# Binder contacts on a SLAP domain-containing protein

## The surface being covered

The binder covers a broad, mixed surface: strands with greasy and aromatic side chains, bordered by a helix rich in acidic residues. The target is a SLAP domain-containing protein from Bacillaceae. The binder is a 68-residue minibinder with a long leading loop followed by two helices. Everything below, poses and verdicts alike, is computed from predicted structures and scored at the interface; nothing has been measured.

Target sequence: MEKIKIKPAKAHEQQIENEEVLKEIEDVQLYFDQNNLPLKDHSINYVVLRGLYEPIDKTMMLVGVFVNNSHSTITALQGSMQISLRENSEVTFPKMDFKFPPEFLGELHHNEGFIVHVKVPTQGLESEKRVYQTTELLGKIEDIQIIKVDNN

Starting binder sequence: MKNEKRYFYFYPFFSLNNTPKAKIMRKFLKILFSIFEFFVKKLESEEEKEKLYKIYLKLSDIIFKKFK

Structure prediction before any mutation:
Amino acid sequence: MEKIKIKPAKAHEQQIENEEVLKEIEDVQLYFDQNNLPLKDHSINYVVLRGLYEPIDKTMMLVGVFVNNSHSTITALQGSMQISLRENSEVTFPKMDFKFPPEFLGELHHNEGFIVHVKVPTQGLESEKRVYQTTELLGKIEDIQIIKVDNN
Amino acid sequence: MKNEKRYFYFYPFFSLNNTPKAKIMRKFLKILFSIFEFFVKKLESEEEKEKLYKIYLKLSDIIFKKFK
């Protein structure tokens, strides 16, 4: 029912003047508009869109979106994340901490989301460069802490 | 059994598409981020790391403007 607005984090605001950045935001916006994502209410959600595996350094570049479904405007977000492949339990990713301070995030309103890229180490993947799709990836976040704007 | 807790910074956006322009821009951003990673690991204080990250963000904005 509610529409998610995809926008840049404050740290990325000036990047939207670049045509390739704008197209990625538009493409992610379309994805959210066309799919009924099972976002949990009263929480922060993380959606993994794509993984680009690089065998040279055994890392995966992840494209994902953090979505504020908390009914509050937030200016900071931190927590832990765990990535996995849905169909391959032998592949492992380390549990990782993330932190978005106010100067990075700015203000993220209810039903707004921002795109981030992150490079993560992998173990157990083959030697071939590969793109992993949304249906192949699962991202879990936990231990979430937020800072809300005053006058809640 | 227990994972080591790790702390990392998220870094700037890479395009989902592979136009020739996006590929070239991505190469410059990757090089810049690699330089950032090399130096940030040598810093001891969070304050110094945040200062370096702000410089990285400014330089990345220049790259994005160049390929506007």

In the starting model, the binder's loop runs along the target's strands. Binder R6 pairs backbone to backbone with target D97, F8 sits against M81, M96 and V118, and F10 covers F100, V116 and H117. Helix 1 places K21 by E19 and E37 by K119. Helix 2 sets Y53 against F104, F64 against Q15 and V21, and the C-terminal K68 against E17. This is the first working design; each mutant is compared with whichever working design is current.

## The leading loop beside D97

With R6V + S15R installed, the binder is predicted to prove superior. Both positions are in the loop. R6 lies against target P121, while V6 turns to M96, F98 and V118 and keeps the backbone pairing with D97. S15 makes only slight contact with E24; R15 forms a salt bridge with D27. Binder P12 also settles against E20. A plausible reason is that uncharged valine suits the greasy strand residues while arginine answers an acid, though the two effects are not separated. The working design now carries both edits.

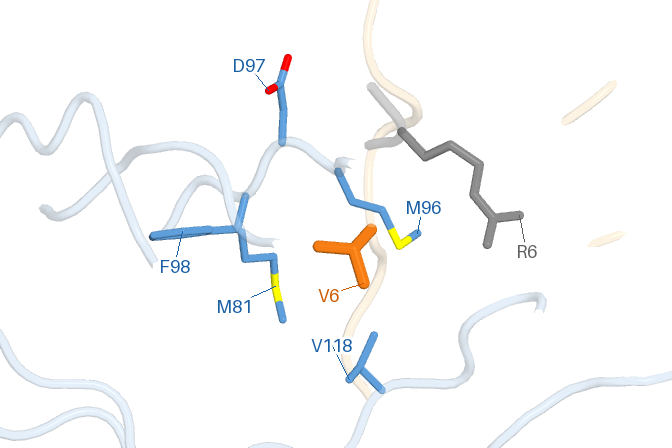
R6V beside target residues M81, M96, D97, F98 and V118, with the old side chain gray, the new one orange and the target blue. In every panel, a dashed line is a polar contact in that particular model; some don't hold up in repeat predictions, and the text doesn't count them.

Variant E4Y + K30Y is annotated as affinity-lowering, a prediction relative to the working design. E4, in the loop, pairs with D97 through its backbone, and K30, on helix 1, has no lasting contact with the target. The model gives no trustworthy placement for either tyrosine, so the contacts don't explain the drop, and the pair can't be split here. The working design keeps E4 and K30.

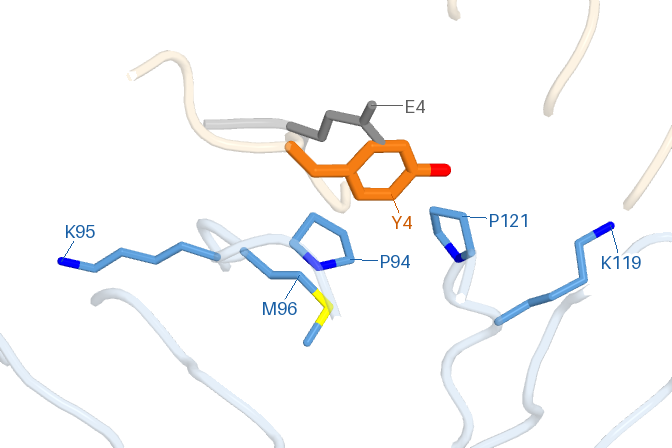
E4Y in the loop, near target residues P94, K95, M96, K119 and P121.

In the event of Y7K + K65R, affinity for the target will probably decrease, and by a large margin. Loop residue Y7 only grazes H117 and V118, and K65 on helix 2 has no steady target contact. The mutant's pose is too uncertain to read. K65R keeps its positive charge, whereas Y7K trades an aromatic ring for a charge, which may be the costlier change; that remains an inference. Neither edit is kept.

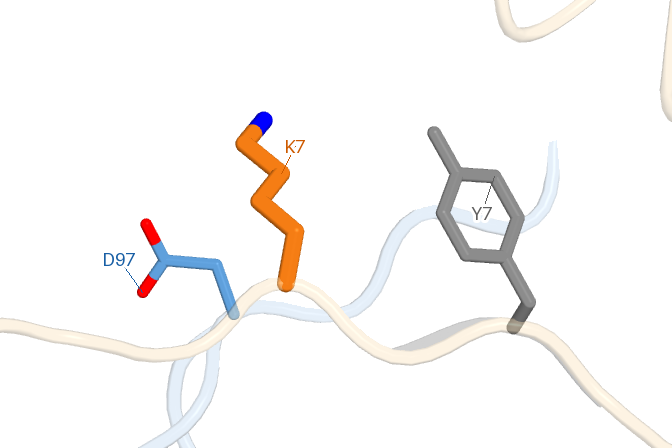
Y7K in the loop, near target residue D97.

## The start of helix 1 beside E19

Looked at K21I today. Predicted call: reduces binding. K21 sits early in helix 1, where it has only light contact with target E19 in the working design. I21 has no reliable modelled position, so its new surroundings are unknown. With a single edit, the drop belongs to this position. The likely reason is charge: lysine can complement an acidic neighbor, and isoleucine cannot. K21 stays.

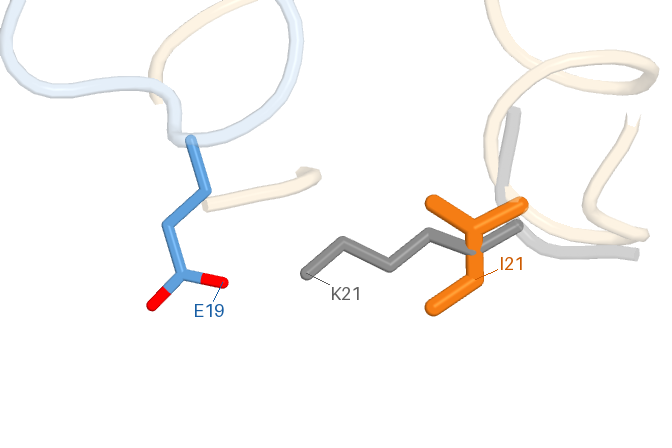
K21I on helix 1, near target residue E19.

## The loop over R50 and V63

For F14M + F33V, predicted binding to the target is higher, by a wide margin. F14, in the loop, touches E24, D27, V28, L49 and R50, with backbone H-bonds to E24 and R50. M14 keeps the bond to E24 and most of those neighbors, gives up D27 and the bond to R50, and reaches V63. On helix 1, F33 rests against K119, while V33 has only a faint contact there. Methionine's flexible, nonpolar side chain may suit this mixed patch, but the pair shares the credit. Both edits join the working design.

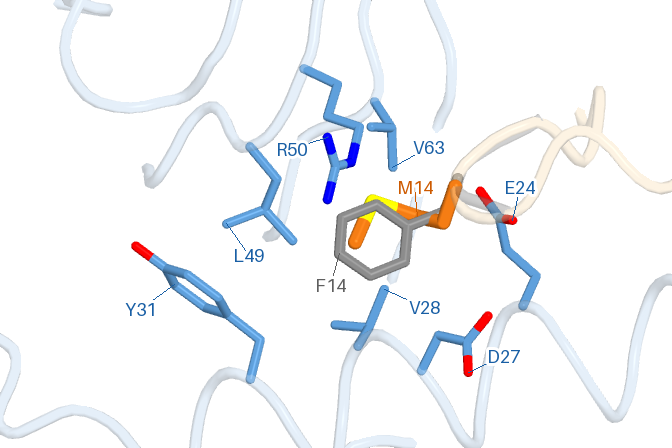
F14M in the loop, near target residues E24, D27, V28, Y31, L49, R50 and V63.

With F13W installed, the binder is predicted to prove inferior. F13 is a loop residue in the middle of the strands, against R50, G51, L52, M61, L62, V63 and H117. W13 retains the backbone H-bond to E24 and the contacts with R50, G51, L52 and V63, but leaves M61, L62 and H117 and picks up V131. Both side chains are aromatic, so size is the likelier issue: the bulkier tryptophan seems to fit less well. F13 stays.

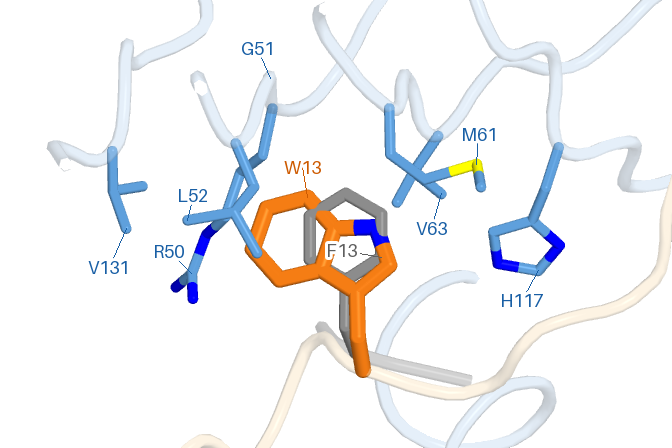
F13W in the loop, near target residues R50, G51, L52, M61, V63, H117 and V131.

Variant N3Q + R15W is annotated as strongly affinity-lowering, again by prediction. Both sites are in the loop. Q3 holds on to K95 and the H-bond to D97 but loses M96. W15 abandons K23 and its salt bridge with D27, lying instead on L52 and M61. Nearby, P12 loses E20, and F13 loses R50 and M61. An uncharged tryptophan can't replace arginine's attraction to D27, which may account for part of the fall. N3 and R15 stay.

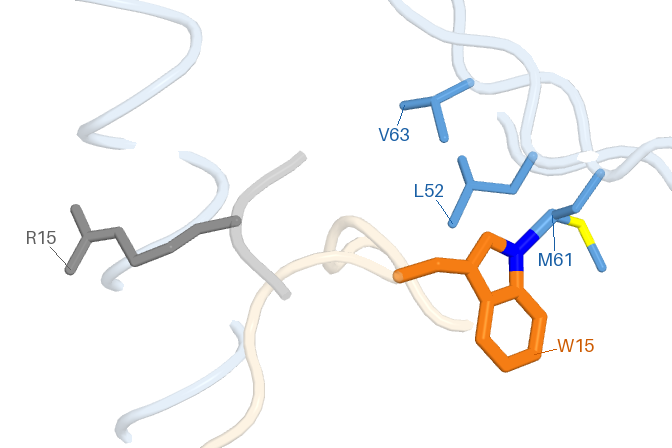
R15W in the loop, near target residues L52, M61 and V63.

## The C-terminus by E17 and the strand edge by D97

In the event of S34A + K68F, affinity for the target will probably decrease sharply. S34, on helix 1, has a faint contact with K119. K68, at the C-terminus, lies against E17 and forms a salt bridge with it. Neither replacement has a dependable modelled position. Phenylalanine has no charge to offer E17, so K68F is a reasonable suspect, though the pair leaves this open. The working design is unchanged.

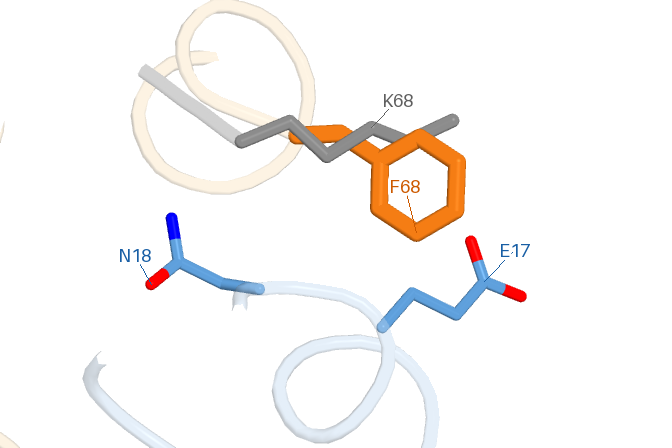
K68F at the C-terminus, near target residues E17 and N18.

Looked at K5F + K66L next. Predicted call: enhances binding. In the loop, K5 makes only slight contact with D97, whereas F5 covers D97, F98 and K99. On helix 2, neither K66 nor L66 has a steady contact with the target. An aromatic ring offers nonpolar surface to F98, which probably helps; any part played by K66L can't be read from the contacts. Both edits are carried forward.

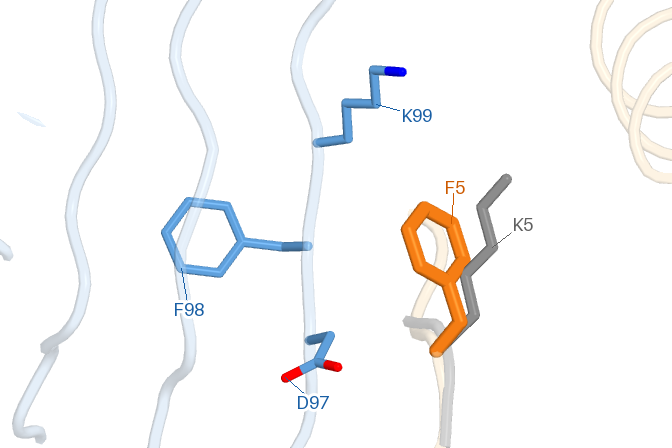
K5F in the loop, near target residues D97, F98 and K99.

## The helices from Q15 to K119

For D61A, predicted binding to the target is lower. D61 is on helix 2 and H-bonds to target Q15. A61 is left with a faint contact there, and at a distance, binder F10 loses its contact with E24. Alanine's small, nonpolar side chain cannot make the H-bond, which is the simplest explanation for the drop. As a lone edit, it points to this position directly. D61 stays.

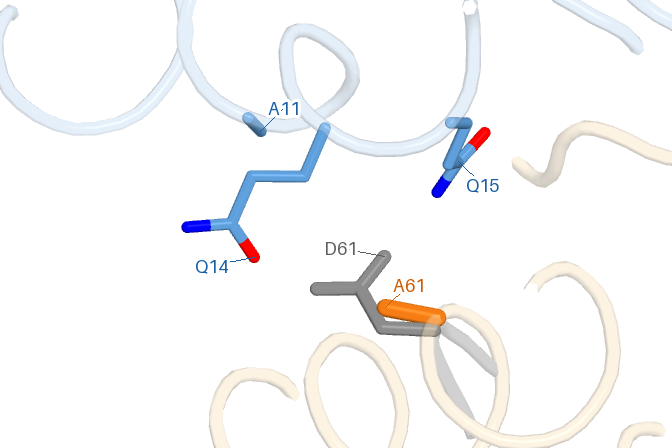
D61A on helix 2, near target residues A11, Q14 and Q15.

With E4A + K30N installed, the binder is predicted to prove far inferior. A4 keeps the loop's backbone pairing with D97. On helix 1, K30 has by now formed a salt bridge with E54, while N30 has no steady target contact. M14 also loses its backbone H-bond to R50. Asparagine is shorter and uncharged, and here it puts nothing in place of the lost contact, a likely part of the cost. The working design keeps E4 and K30.

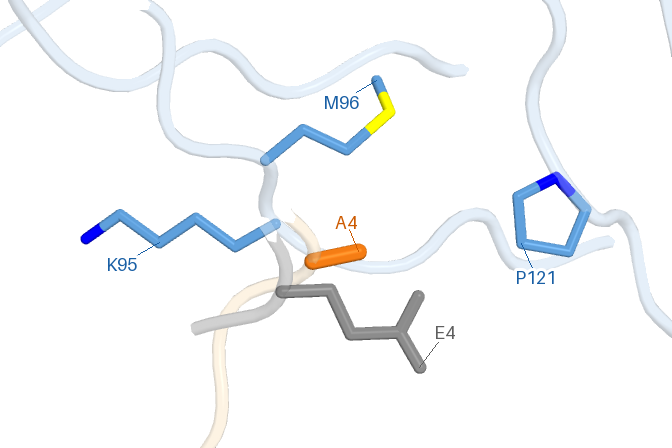
E4A in the loop, near target residues K95, M96 and P121.

Variant E37A + L57V is annotated as strongly affinity-lowering, as computed. E37, on helix 1, forms a salt bridge with K119; L57, on helix 2, lightly meets A11 and H12. The mutant has no pose firm enough to show what replaces them. Alanine removes the negative charge facing K119, which may matter more than the modest trim from leucine to valine, but the pair doesn't settle it. Both original residues stay.

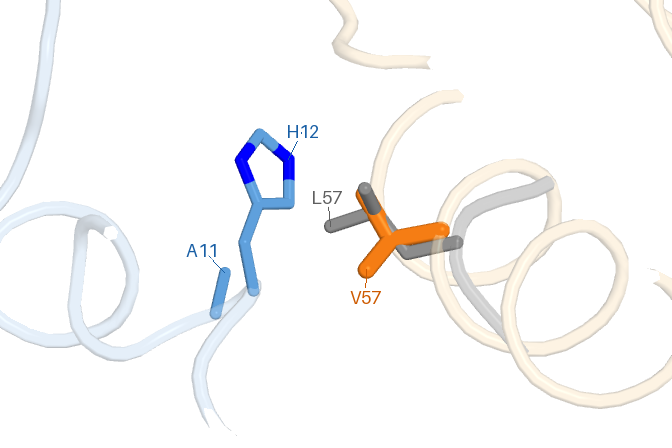
L57V on helix 2, near target residues A11 and H12.

In the event of M14R + Y53V, affinity for the target will probably decrease by a large margin. M14 lies in the loop against E24, D27, V28, L49, R50 and V63, with backbone H-bonds to E24 and R50. Y53, on helix 2, covers F104. Neither new side chain is placed with confidence. Arginine brings a positive charge close to R50 and to nonpolar neighbors, a plausible problem, while Y53V gives up an aromatic ring. Their shares are unknown, and neither edit is kept.

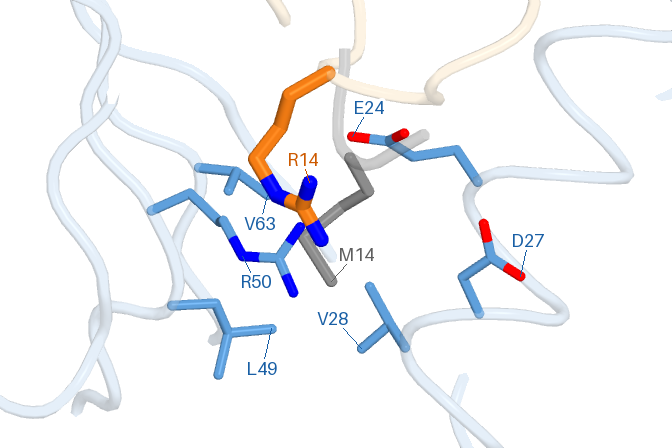
M14R in the loop, near target residues E24, D27, V28, L49, R50 and V63.

## The strands around M61 and H117

Looked at K30Y, now without E4Y and on a changed working design. Predicted call: enhances binding. On helix 1, K30 holds a salt bridge with E54. Y30 gives that up, H-bonds to D57 and T59, and lies against M61 and K119. Tyrosine combines a ring with a polar hydroxyl, which probably suits a patch that is part greasy, part polar. The edit stands alone, so the gain is its own in this background. The working design takes Y30.

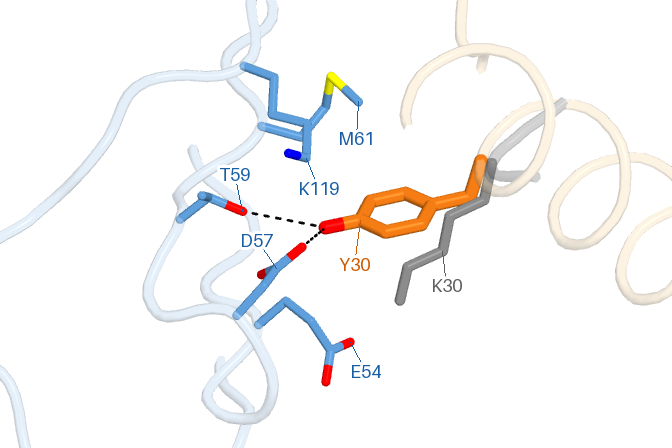
K30Y on helix 1, near target residues E54, D57, T59, M61 and K119.

For N3E + Y11F, predicted binding to the target is much lower. Both residues are in the loop. N3 H-bonds to D97 and touches K95 and M96; E3 keeps only K95 and brings its negative charge close to D97. F11 retains Y11's contacts with M61 and H117, including the backbone H-bond to H117. E4 gains a backbone pairing with K95, and L16 reaches V131. Repulsion between E3 and D97 is the likelier cause, though the pair isn't separated. N3 and Y11 stay.

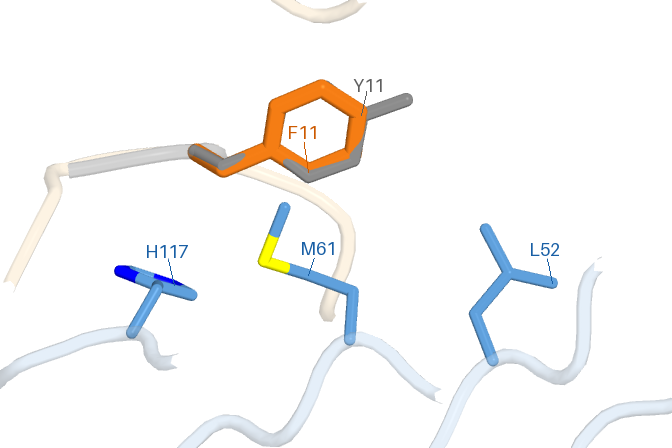
Y11F in the loop, near target residues L52, M61 and H117.

With F10G + A22K installed, the binder is predicted to prove far inferior. Loop residue F10 covers H12, V21, E24, I115 and H117, and A22, on helix 1, sits against E20. The mutant's contacts can't be read with confidence. Glycine has no side chain to cover those five residues, so F10G probably carries much of the cost, but A22K's share is unknown. Neither edit is kept.

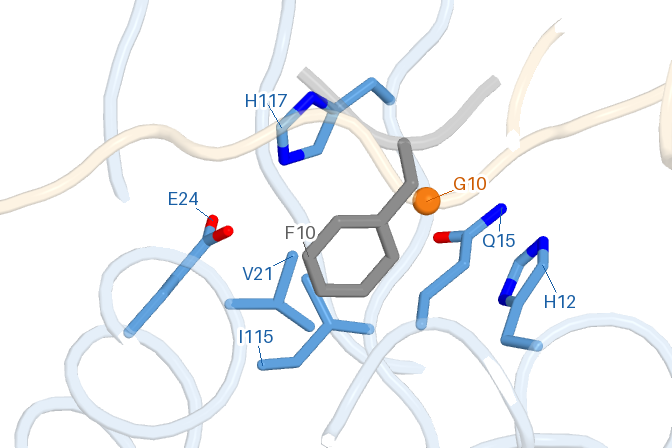
F10G in the loop, near target residues H12, Q15, V21, E24, I115 and H117.

## The complete interface

The best design overall is the working design that took in K30Y. It differs from the start by K5F, R6V, F14M, S15R, K30Y, F33V and K66L, and is predicted to bind far better, with a confidently modelled interface.

Final binder sequence: MKNEFVYFYFYPFMRLNNTPKAKIMRKFLYILVSIFEFFVKKLESEEEKEKLYKIYLKLSDIIFKLFK

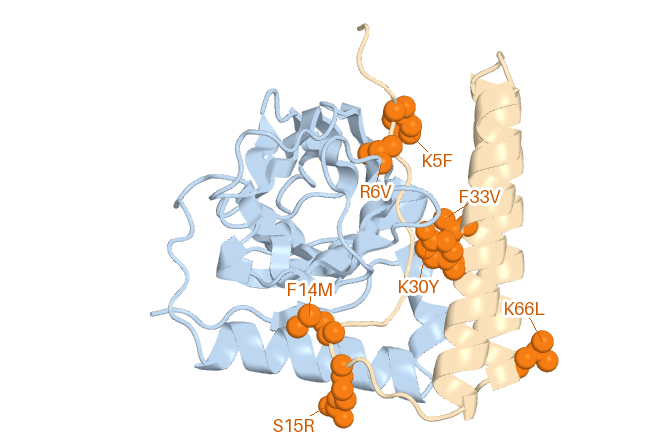
The whole final complex, with the target pale blue, the binder pale orange and the side chains that differ from the start as orange spheres.

## What this target wants from a binder

The predictions favor a leading loop that carries most of the interface. Along the D97 edge, they favor nonpolar side chains at positions 5 and 6, where F5 and V6 meet F98, and a neutral H-bonding N3; an acid there comes close to D97. E4 pairs through its backbone, yet both mutants that change it do worse, each alongside a change at K30, so altering it is a risk without a clear cause.

Deeper in the loop, F10 and F13 cover the strands. Position 13 favors phenylalanine over tryptophan, and position 10 seems to need a real side chain. Position 14 favors a flexible, nonpolar methionine, with arginine a doubtful choice. Position 15 favors a positive charge facing D27.

On the helices, the clearest lessons come from single edits: keep K21 near E19, keep D61 for Q15, and use tyrosine at position 30, where it reaches D57, T59 and M61. E37 opposite K119, Y53 over F104 and K68 by E17 look worth keeping, though each was changed only as part of a pair. What to avoid, on these predictions, is removing a charge or H-bonding group that has a partner on the target, placing like charges together, or swapping a well-packed aromatic for something much smaller or bulkier.